Engineer: The starting design is a nanobody against a DUF2247 family protein from Pseudomonas citronellolis.

The target sequence is: MVLDGGFCFSEAPWLGWGDIAYGLEHGFLSPVGVVEYAVEGLSAESPVEEYELACMTGDDASDVRECVGRLAASSAQDIEEAKKSWIFLIFLWVFNNKNKYRDPLGVLRSCMRILIIQSLLLL

The nanobody sequence is: QVQLQESGGGSVQPGGSLTLSCAASGYTEDIKFMGWFRQAPGKENEGVAAIIVKNGVPTYADSVKGRFTISRDNAKDTVYLRMNSLKPEDTAIYYCASSKGYHFKPETYDYWGQGTQVTVSS

Modelled complex:
């Protein structure tokens, strides 16, 4: 399941680049969605990497992943907090878009299994 | 080689409006950003607004956000800065600039216009 980058920016303003990298890695954001997120957050104080990212397209998928990796590496990351943020976003997305899914609860269950199973395996 | 030509500067009263334009000519294919910078007397050159050429995404300095609008003519290499609700502190020489890089910093811009004076006074 893939969320819109603009949705993620507007509903979860606390996200860091580590959280975005997590969502990209697990398929909750596409490269296009990451670019959309970067565009929404762009400001005069943004570093070069964020401007580079905002100029990319979906055709630049490997470059997007590399750029997000550099951005994520410059900040502390907490995988458990990233999971909480994506659980929130996935739930809110499915709730707001339930008419687009044949089985919205089934979609939620599938996403939660991925997130929960990975946590149990790390124990 | 890129040449930039500014127009639209002038004098207005506080609360007034002006629109600056910047026409780019020459080899413009490598340009990724076009933007407006300003320098008031005794102050450093500062970024005002910039636009990503490829997708039209704007960026603004906090001091002008909500009052200024940068836009680009899709059919031309021309960028506009619409300035509303002008204040005395907006008085400066305004420069159009273009960059092959991805920055909102004046030192990273490759080509510069000659500047146009904007004066806001009663």
């Amino acid at each position: 399941m893939v969320l819109d980058g603009g949705f993620c920016f507007s509903e979860a303003p606390w996200l860091g680049w580590g959280d975005i990298a997590y969502g990209l890695e697990h398929g909750f954001l596409s490269p296009v969605g990451v670019v959309e997120y970067a565009v929404e957050g762009l400001s005069a104080e943004s570093p070069v990497e964020e401007y580079e990212l905002a100029c990319m397209t979906g055709d630049d998928a490997s470059d997007v992943r590399e750029c997000v990796g550099r951005l994520a590496a410059s900040s502390a990351q907490d995988i458990e907090e990233a999971k909480k943020s994506w659980i929130f976003l996935i739930f809110l997305w499915v709730f707001n878009n339930k008419n687009k899914y044949r089985d919205p609860l089934g979609v939620l269950r599938s996403c939660m299994r991925i997130l929960i199973i990975q946590s149990l395996l790390l124990l | 080689q890129v040449q930039l030509q500014e127009s639209g500067g002038g004098s207005v009263q506080p609360g007034g409006s002006l629109t600056l334009s910047c026409a780019a000519s020459g080899y413009t294919e490598d340009i990724k950003f076009m933007g407006w910078f300003r320098q008031a007397p005794g102050k450093e050159n500062e970024g005002v607004a910039a636009i990503i050429v490829k997708n039209g995404v704007p960026t603004y300095a906090d001091s002008v956000k909500g009052r200024f609008t940068i836009s680009r003519d899709n059919a031309k290499d021309t960028v506009y800065l619409r300035m509303n609700s002008l204040k005395p502190e907006d008085t400066a020489i305004y420069y159009c600039a273009s960059s092959k890089g991805y920055h909102f910093k004046p030192e990273t811009y490759d080509y510069w216009g000659q500047g146009t004076q904007v004066t806001v006074s009663s």

Numbering is sequential along each chain, with no antibody scheme. How does the binder sit?

Analyst: It covers a patch of helix and loop. In CDR1, F33 rests against target Y51 and C55. In CDR2, I52 meets target A54 and C55, N55 hydrogen-bonds to the backbone of A54, V57 touches V39, and T59 touches S43. In CDR3, Y102 lies against target Y51, E52 and C55, H103 against V48, and F104 against A44 and Y51. These structures and all the effects we discuss come from comparing predicted complexes, not from measurement.

Engineer: What does the binder mutation pair P58A/Y102L do?

Analyst: Predicted affinity decreases. P58 in CDR2 has no stable target contact, while Y102 lays its ring against target Y51, E52 and C55. The variant cannot be placed reliably, so its contacts offer no explanation. The starting design remains the current lead.

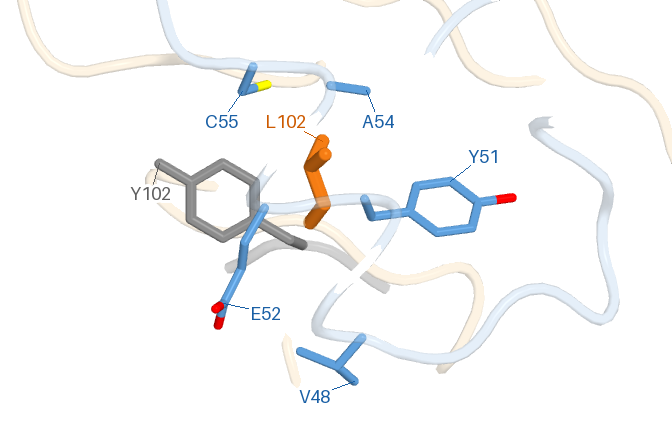
Binder Y102L near target Y51, E52 and C55, with the old side chain gray, the new one orange and target residues blue. The close-ups each come from a single predicted structure, whose polar contacts are dashed; the text follows the consensus of the predictions, so the two can differ.

Engineer: And Y102M/H103V?

Analyst: It scores below the current lead. Two CDR3 rings, which cover target V48, Y51, E52 and C55, give way to nonaromatic, hydrophobic side chains. With the pose uncertain, neither mutation can be singled out.

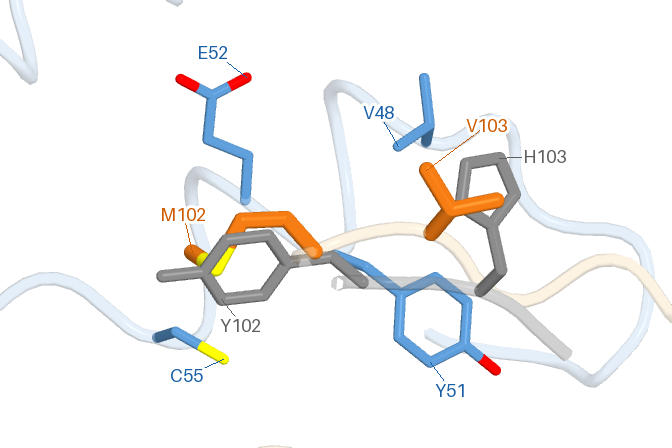
Binder Y102M/H103V beside target V48, Y51, E52 and C55.

Engineer: What about F33S/V57G?

Analyst: That is expected to hurt. Serine removes the ring against target Y51 and C55, and glycine removes the side chain against V39. Lost hydrophobic contact is a plausible cause, though no dependable pose confirms it.

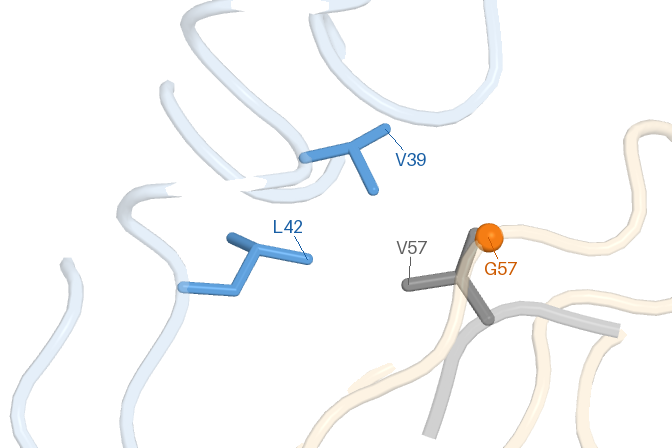
Binder V57G near target V39 and L42.

Engineer: How does F33W/I52M fare?

Analyst: It is expected to be a weaker binder. Both original residues touch target C55, and the replacements are bulkier or longer. They might crowd that spot, but the variant's placement is unresolved.

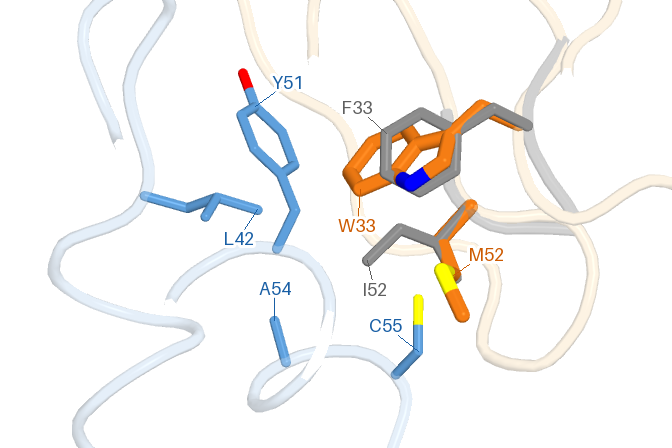
Binder F33W/I52M laid onto the earlier design's pose, with target L42, Y51, A54 and C55.

Engineer: What happens with K54N/F104L?

Analyst: The pair is computed to be unfavorable. Binder K54 only grazes target C55 and T57, whereas F104 sits against A44 and Y51. One mutation removes a charge and the other a ring, and the prediction is too unsure to say which matters.

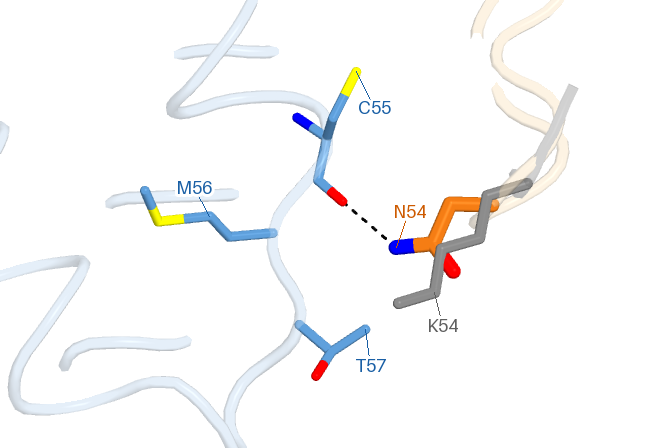
Binder K54N near target C55, M56 and T57.

Engineer: Suppose both positions stay aromatic, with F33W/Y102F?

Analyst: Predicted affinity falls. Both binder residues start against target Y51 and C55; one grows and the other loses its hydroxyl. No trustworthy pose emerges, but keeping rings here is apparently not enough.

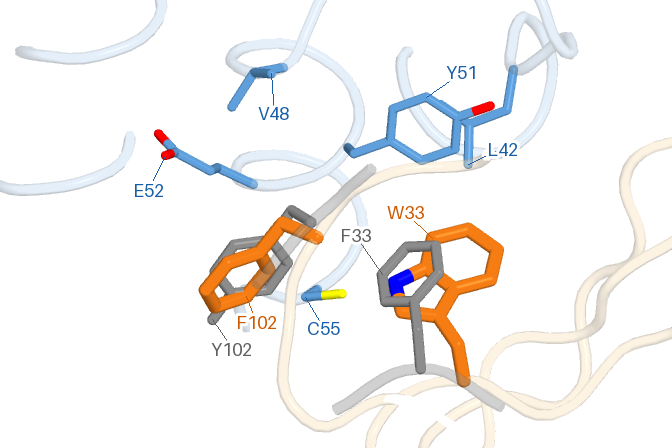
Binder F33W/Y102F with target L42, V48, Y51, E52 and C55.

Engineer: And I52M alone?

Analyst: It scores below the current lead. Isoleucine's compact, branched side chain fits against target A54 and C55. Flexible methionine may fill that space less well, although its own contacts cannot be established.

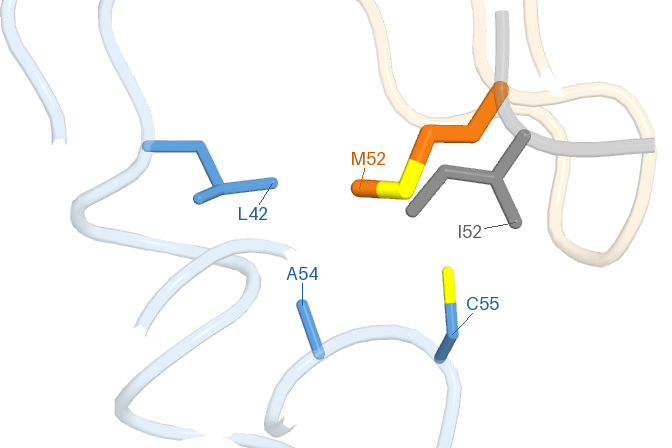
Binder I52M near target L42, A54 and C55.

Engineer: What does K54S/T59I give?

Analyst: Predicted affinity is about unchanged. Binder K54, at the fringe of target C55 and T57, loses its charge, and T59, against S43, becomes nonpolar. The pose is doubtful, and the effects could be small or could cancel. The starting design stays the current lead.

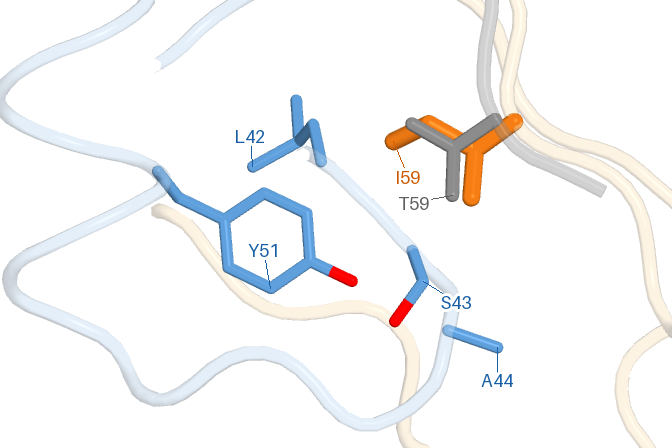
Binder T59I beside target L42, S43, A44 and Y51.

Engineer: How about Y102W/H103I?

Analyst: Those mutations are expected to hurt. A larger ring replaces the tyrosine against target Y51, E52 and C55, and a hydrophobic branch replaces the histidine against V48. The model settles on no clear arrangement, so the cause stays open.

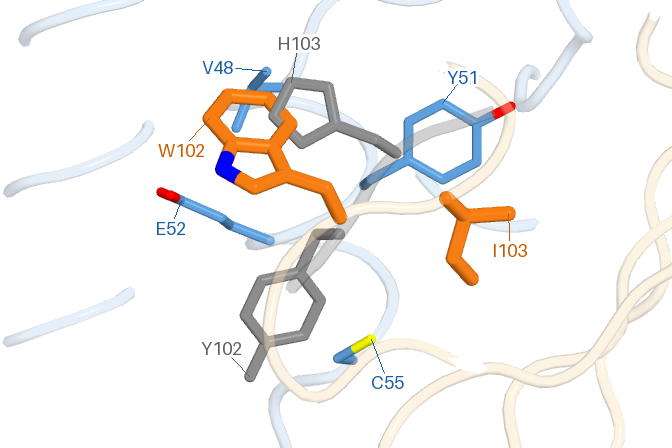
Binder Y102W/H103I laid onto the earlier design's pose, with target V48, Y51, E52 and C55.

Engineer: And Y102L/H103D?

Analyst: Predicted affinity increases, making this the current lead. Binder L102 keeps the contacts with target Y51, E52 and C55, and D103 still touches V48. Elsewhere, binder T59 gains a hydrogen bond to the backbone of target S43, while I52 loses contact with A54. Smaller side chains may let the binder settle differently. Still, Y102L scores lower when paired with P58A, so the credit here belongs to the combination.

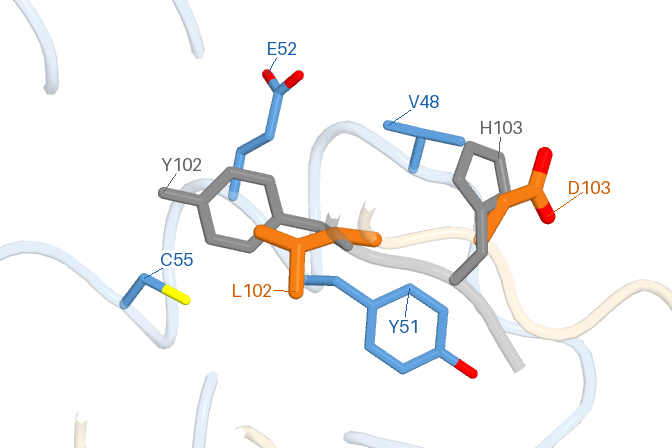
Binder Y102L/H103D against target V48, Y51, E52 and C55.

Engineer: From that design, what does F33L/T59V do?

Analyst: It is expected to be a stronger binder and is carried forward. Leucine preserves position 33's contact with target Y51. In the preceding design, binder T59 hydrogen-bonds to the backbone of target S43 and A44 and touches Y51. Valine cannot make those bonds, and instead nestles against L42, S43 and Y51. Nonpolar contact may compensate, but this step does not separate the two mutations.

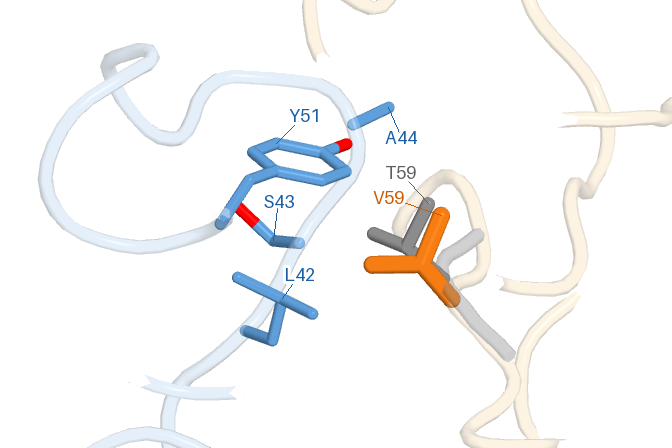
Binder T59V against target L42, S43, A44 and Y51.

Engineer: What follows from V59G?

Analyst: It is computed to be favorable and becomes the current lead. Where valine presses against target L42, S43 and Y51, glycine only brushes those residues and A44. Meanwhile, binder I52 gains contact with target Y51 and recovers A54. Removing a side chain probably lets CDR2 seat better, so a contact lost at one position can pay off at another.

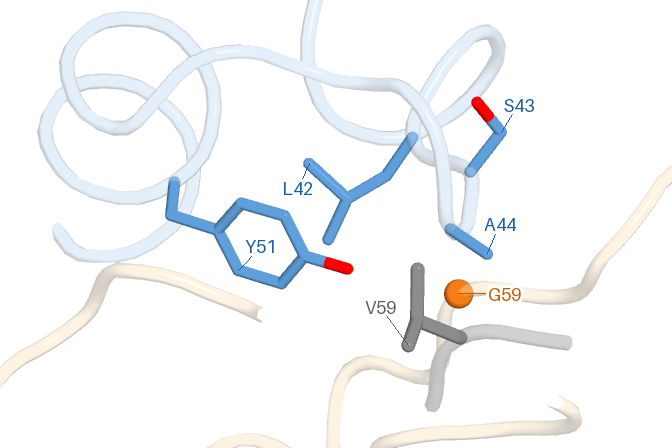
Binder V59G beside target L42, S43, A44 and Y51.

Engineer: And P58Y/G59M?

Analyst: Predicted affinity decreases sharply. Binder P58 and G59 both skim target L42, with G59 also near S43, A44 and Y51. Two large side chains could obstruct this close approach, though there is no reliable pose to show a clash.

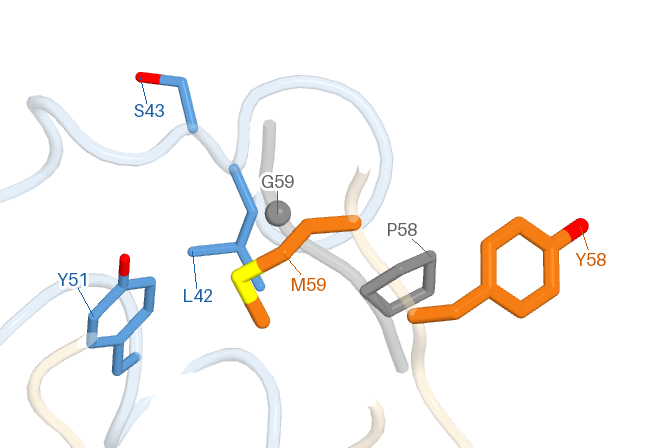
Binder P58Y/G59M near target L42, S43 and Y51.

Engineer: What about I52V/F104G?

Analyst: It scores level with the current lead, which stays. Binder V52 keeps target Y51 and C55 but loses A54. G104 trades the ring's contacts with A44 and Y51 for a backbone hydrogen bond to target S46. The binder shifts, and the backbones of its G47 and Y60 gain hydrogen bonds, G47 to target E45 and Y60 to L42 and S43. However, binder N55, V57 and L102 let go of target A54, V39 and Y51, respectively. The gains and losses appear to balance.

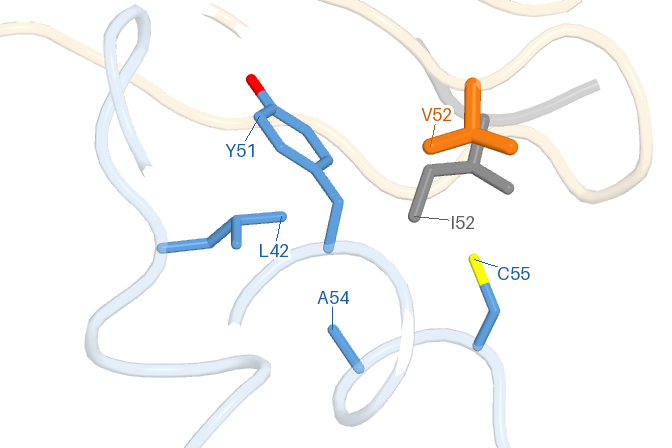
Binder I52V with target L42, Y51, A54 and C55.

Engineer: How does I52L/L102D compare?

Analyst: It is expected to be a much weaker binder. Binder L52 retains only target Y51, and D102 has no lasting contact. Aspartate may suit this spot poorly because it replaces a hydrophobic side chain and brings negative charge toward target E52. In the shifted pose, binder K32 and L33 reach target V48 and F37 reaches E45, but N55, V57 and D103 lose their holds on A54, V39 and V48. The I52L mutation may share the blame.

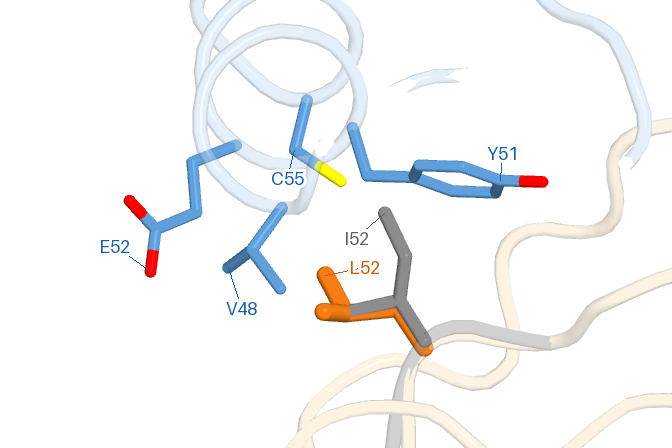
Binder I52L, with the old binder laid onto the new pose, near target V48, Y51, E52 and C55.

Engineer: And N55L by itself?

Analyst: It scores far below the current lead. Binder N55 hydrogen-bonds to the backbone of target A54, which leucine's side chain cannot do. Although the variant's pose is uncertain, this suggests that the polar contact is an important anchor.

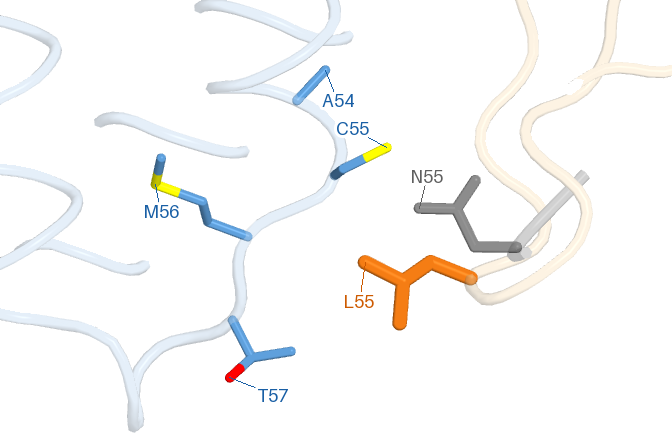
Binder N55L near target A54, C55, M56 and T57.

Engineer: What does I52V/P58W do?

Analyst: The pair is computed to be strongly unfavorable. It shortens the side chain against target Y51, A54 and C55 and adds a large ring where proline skims L42. No convincing pose results. Since I52V is tolerated alongside F104G, and P58Y also appears in a large predicted loss, bulk at binder position 58 is the likelier problem.

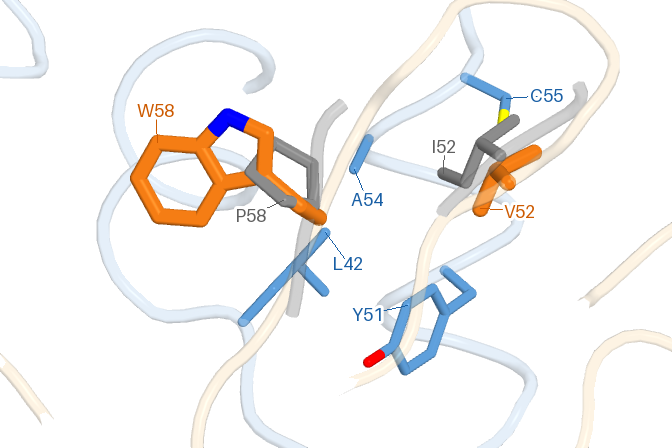
Binder I52V/P58W with target L42, Y51, A54 and C55.

Engineer: And P58A/Y109F?

Analyst: It is expected to help and becomes the current lead. Like proline, binder A58 only grazes target L42, and position 109 in CDR3 has no persistent target contact before or after. Elsewhere, binder A50 gains contact with target Y51, and K54 with C55. The effect seems indirect, perhaps through loop shape, and cannot be assigned to either mutation.

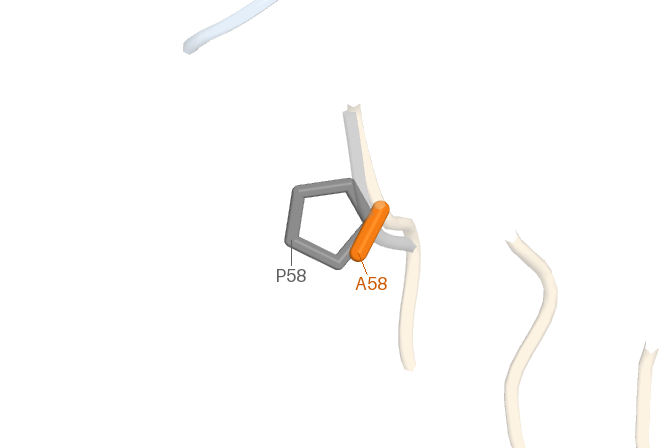
Binder P58A, with no target residue close enough to be drawn.

Engineer: Which design comes out best overall?

Analyst: That one, carrying F33L/P58A/T59G/Y102L/H103D/Y109F. It is expected to be a much stronger binder than the start, and its interface is predicted with confidence.

Its sequence is: QVQLQESGGGSVQPGGSLTLSCAASGYTEDIKLMGWFRQAPGKENEGVAAIIVKNGVAGYADSVKGRFTISRDNAKDTVYLRMNSLKPEDTAIYYCASSKGLDFKPETFDYWGQGTQVTVSS

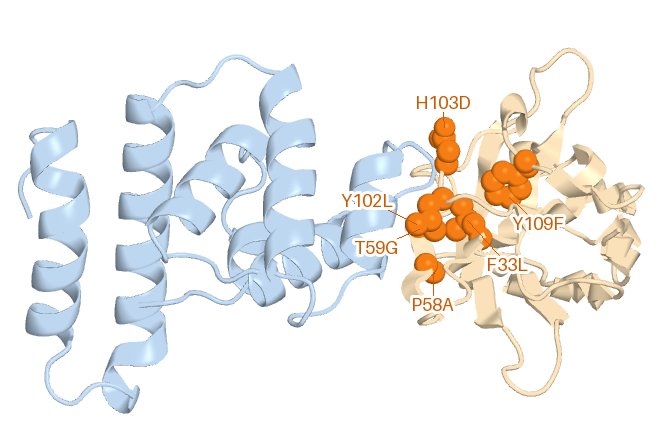
The whole final complex, with the target pale blue, the binder pale orange and side chains that differ from the start as orange spheres.

Engineer: So what does this target want from a binder?

Analyst: The predictions favor compact hydrophobic side chains around target Y51 and C55. Binder L33, A50, I52, L102 and F104 surround Y51, with I52, L102 and K54 also meeting C55. They favor asparagine at binder 55 for its hydrogen bond to the backbone of target A54. Binder V57 against target V39 and D103 against V48 cover the edges, though neither is tested alone.

Near the target's L42 to A44 loop, the predictions favor small residues: glycine at binder 59 and, in combination, alanine at 58. Binder Y60 then makes a backbone hydrogen bond with target A44. Binder D62 lies near the like-charged target E45, a possible repulsion that remains untested.

They disfavor methionine at binder 52 and leucine at 55. On the less certain evidence of paired mutations, they also disfavor large rings at 58, tryptophan at 33 or 102, and negative charge at 102 beside target E52.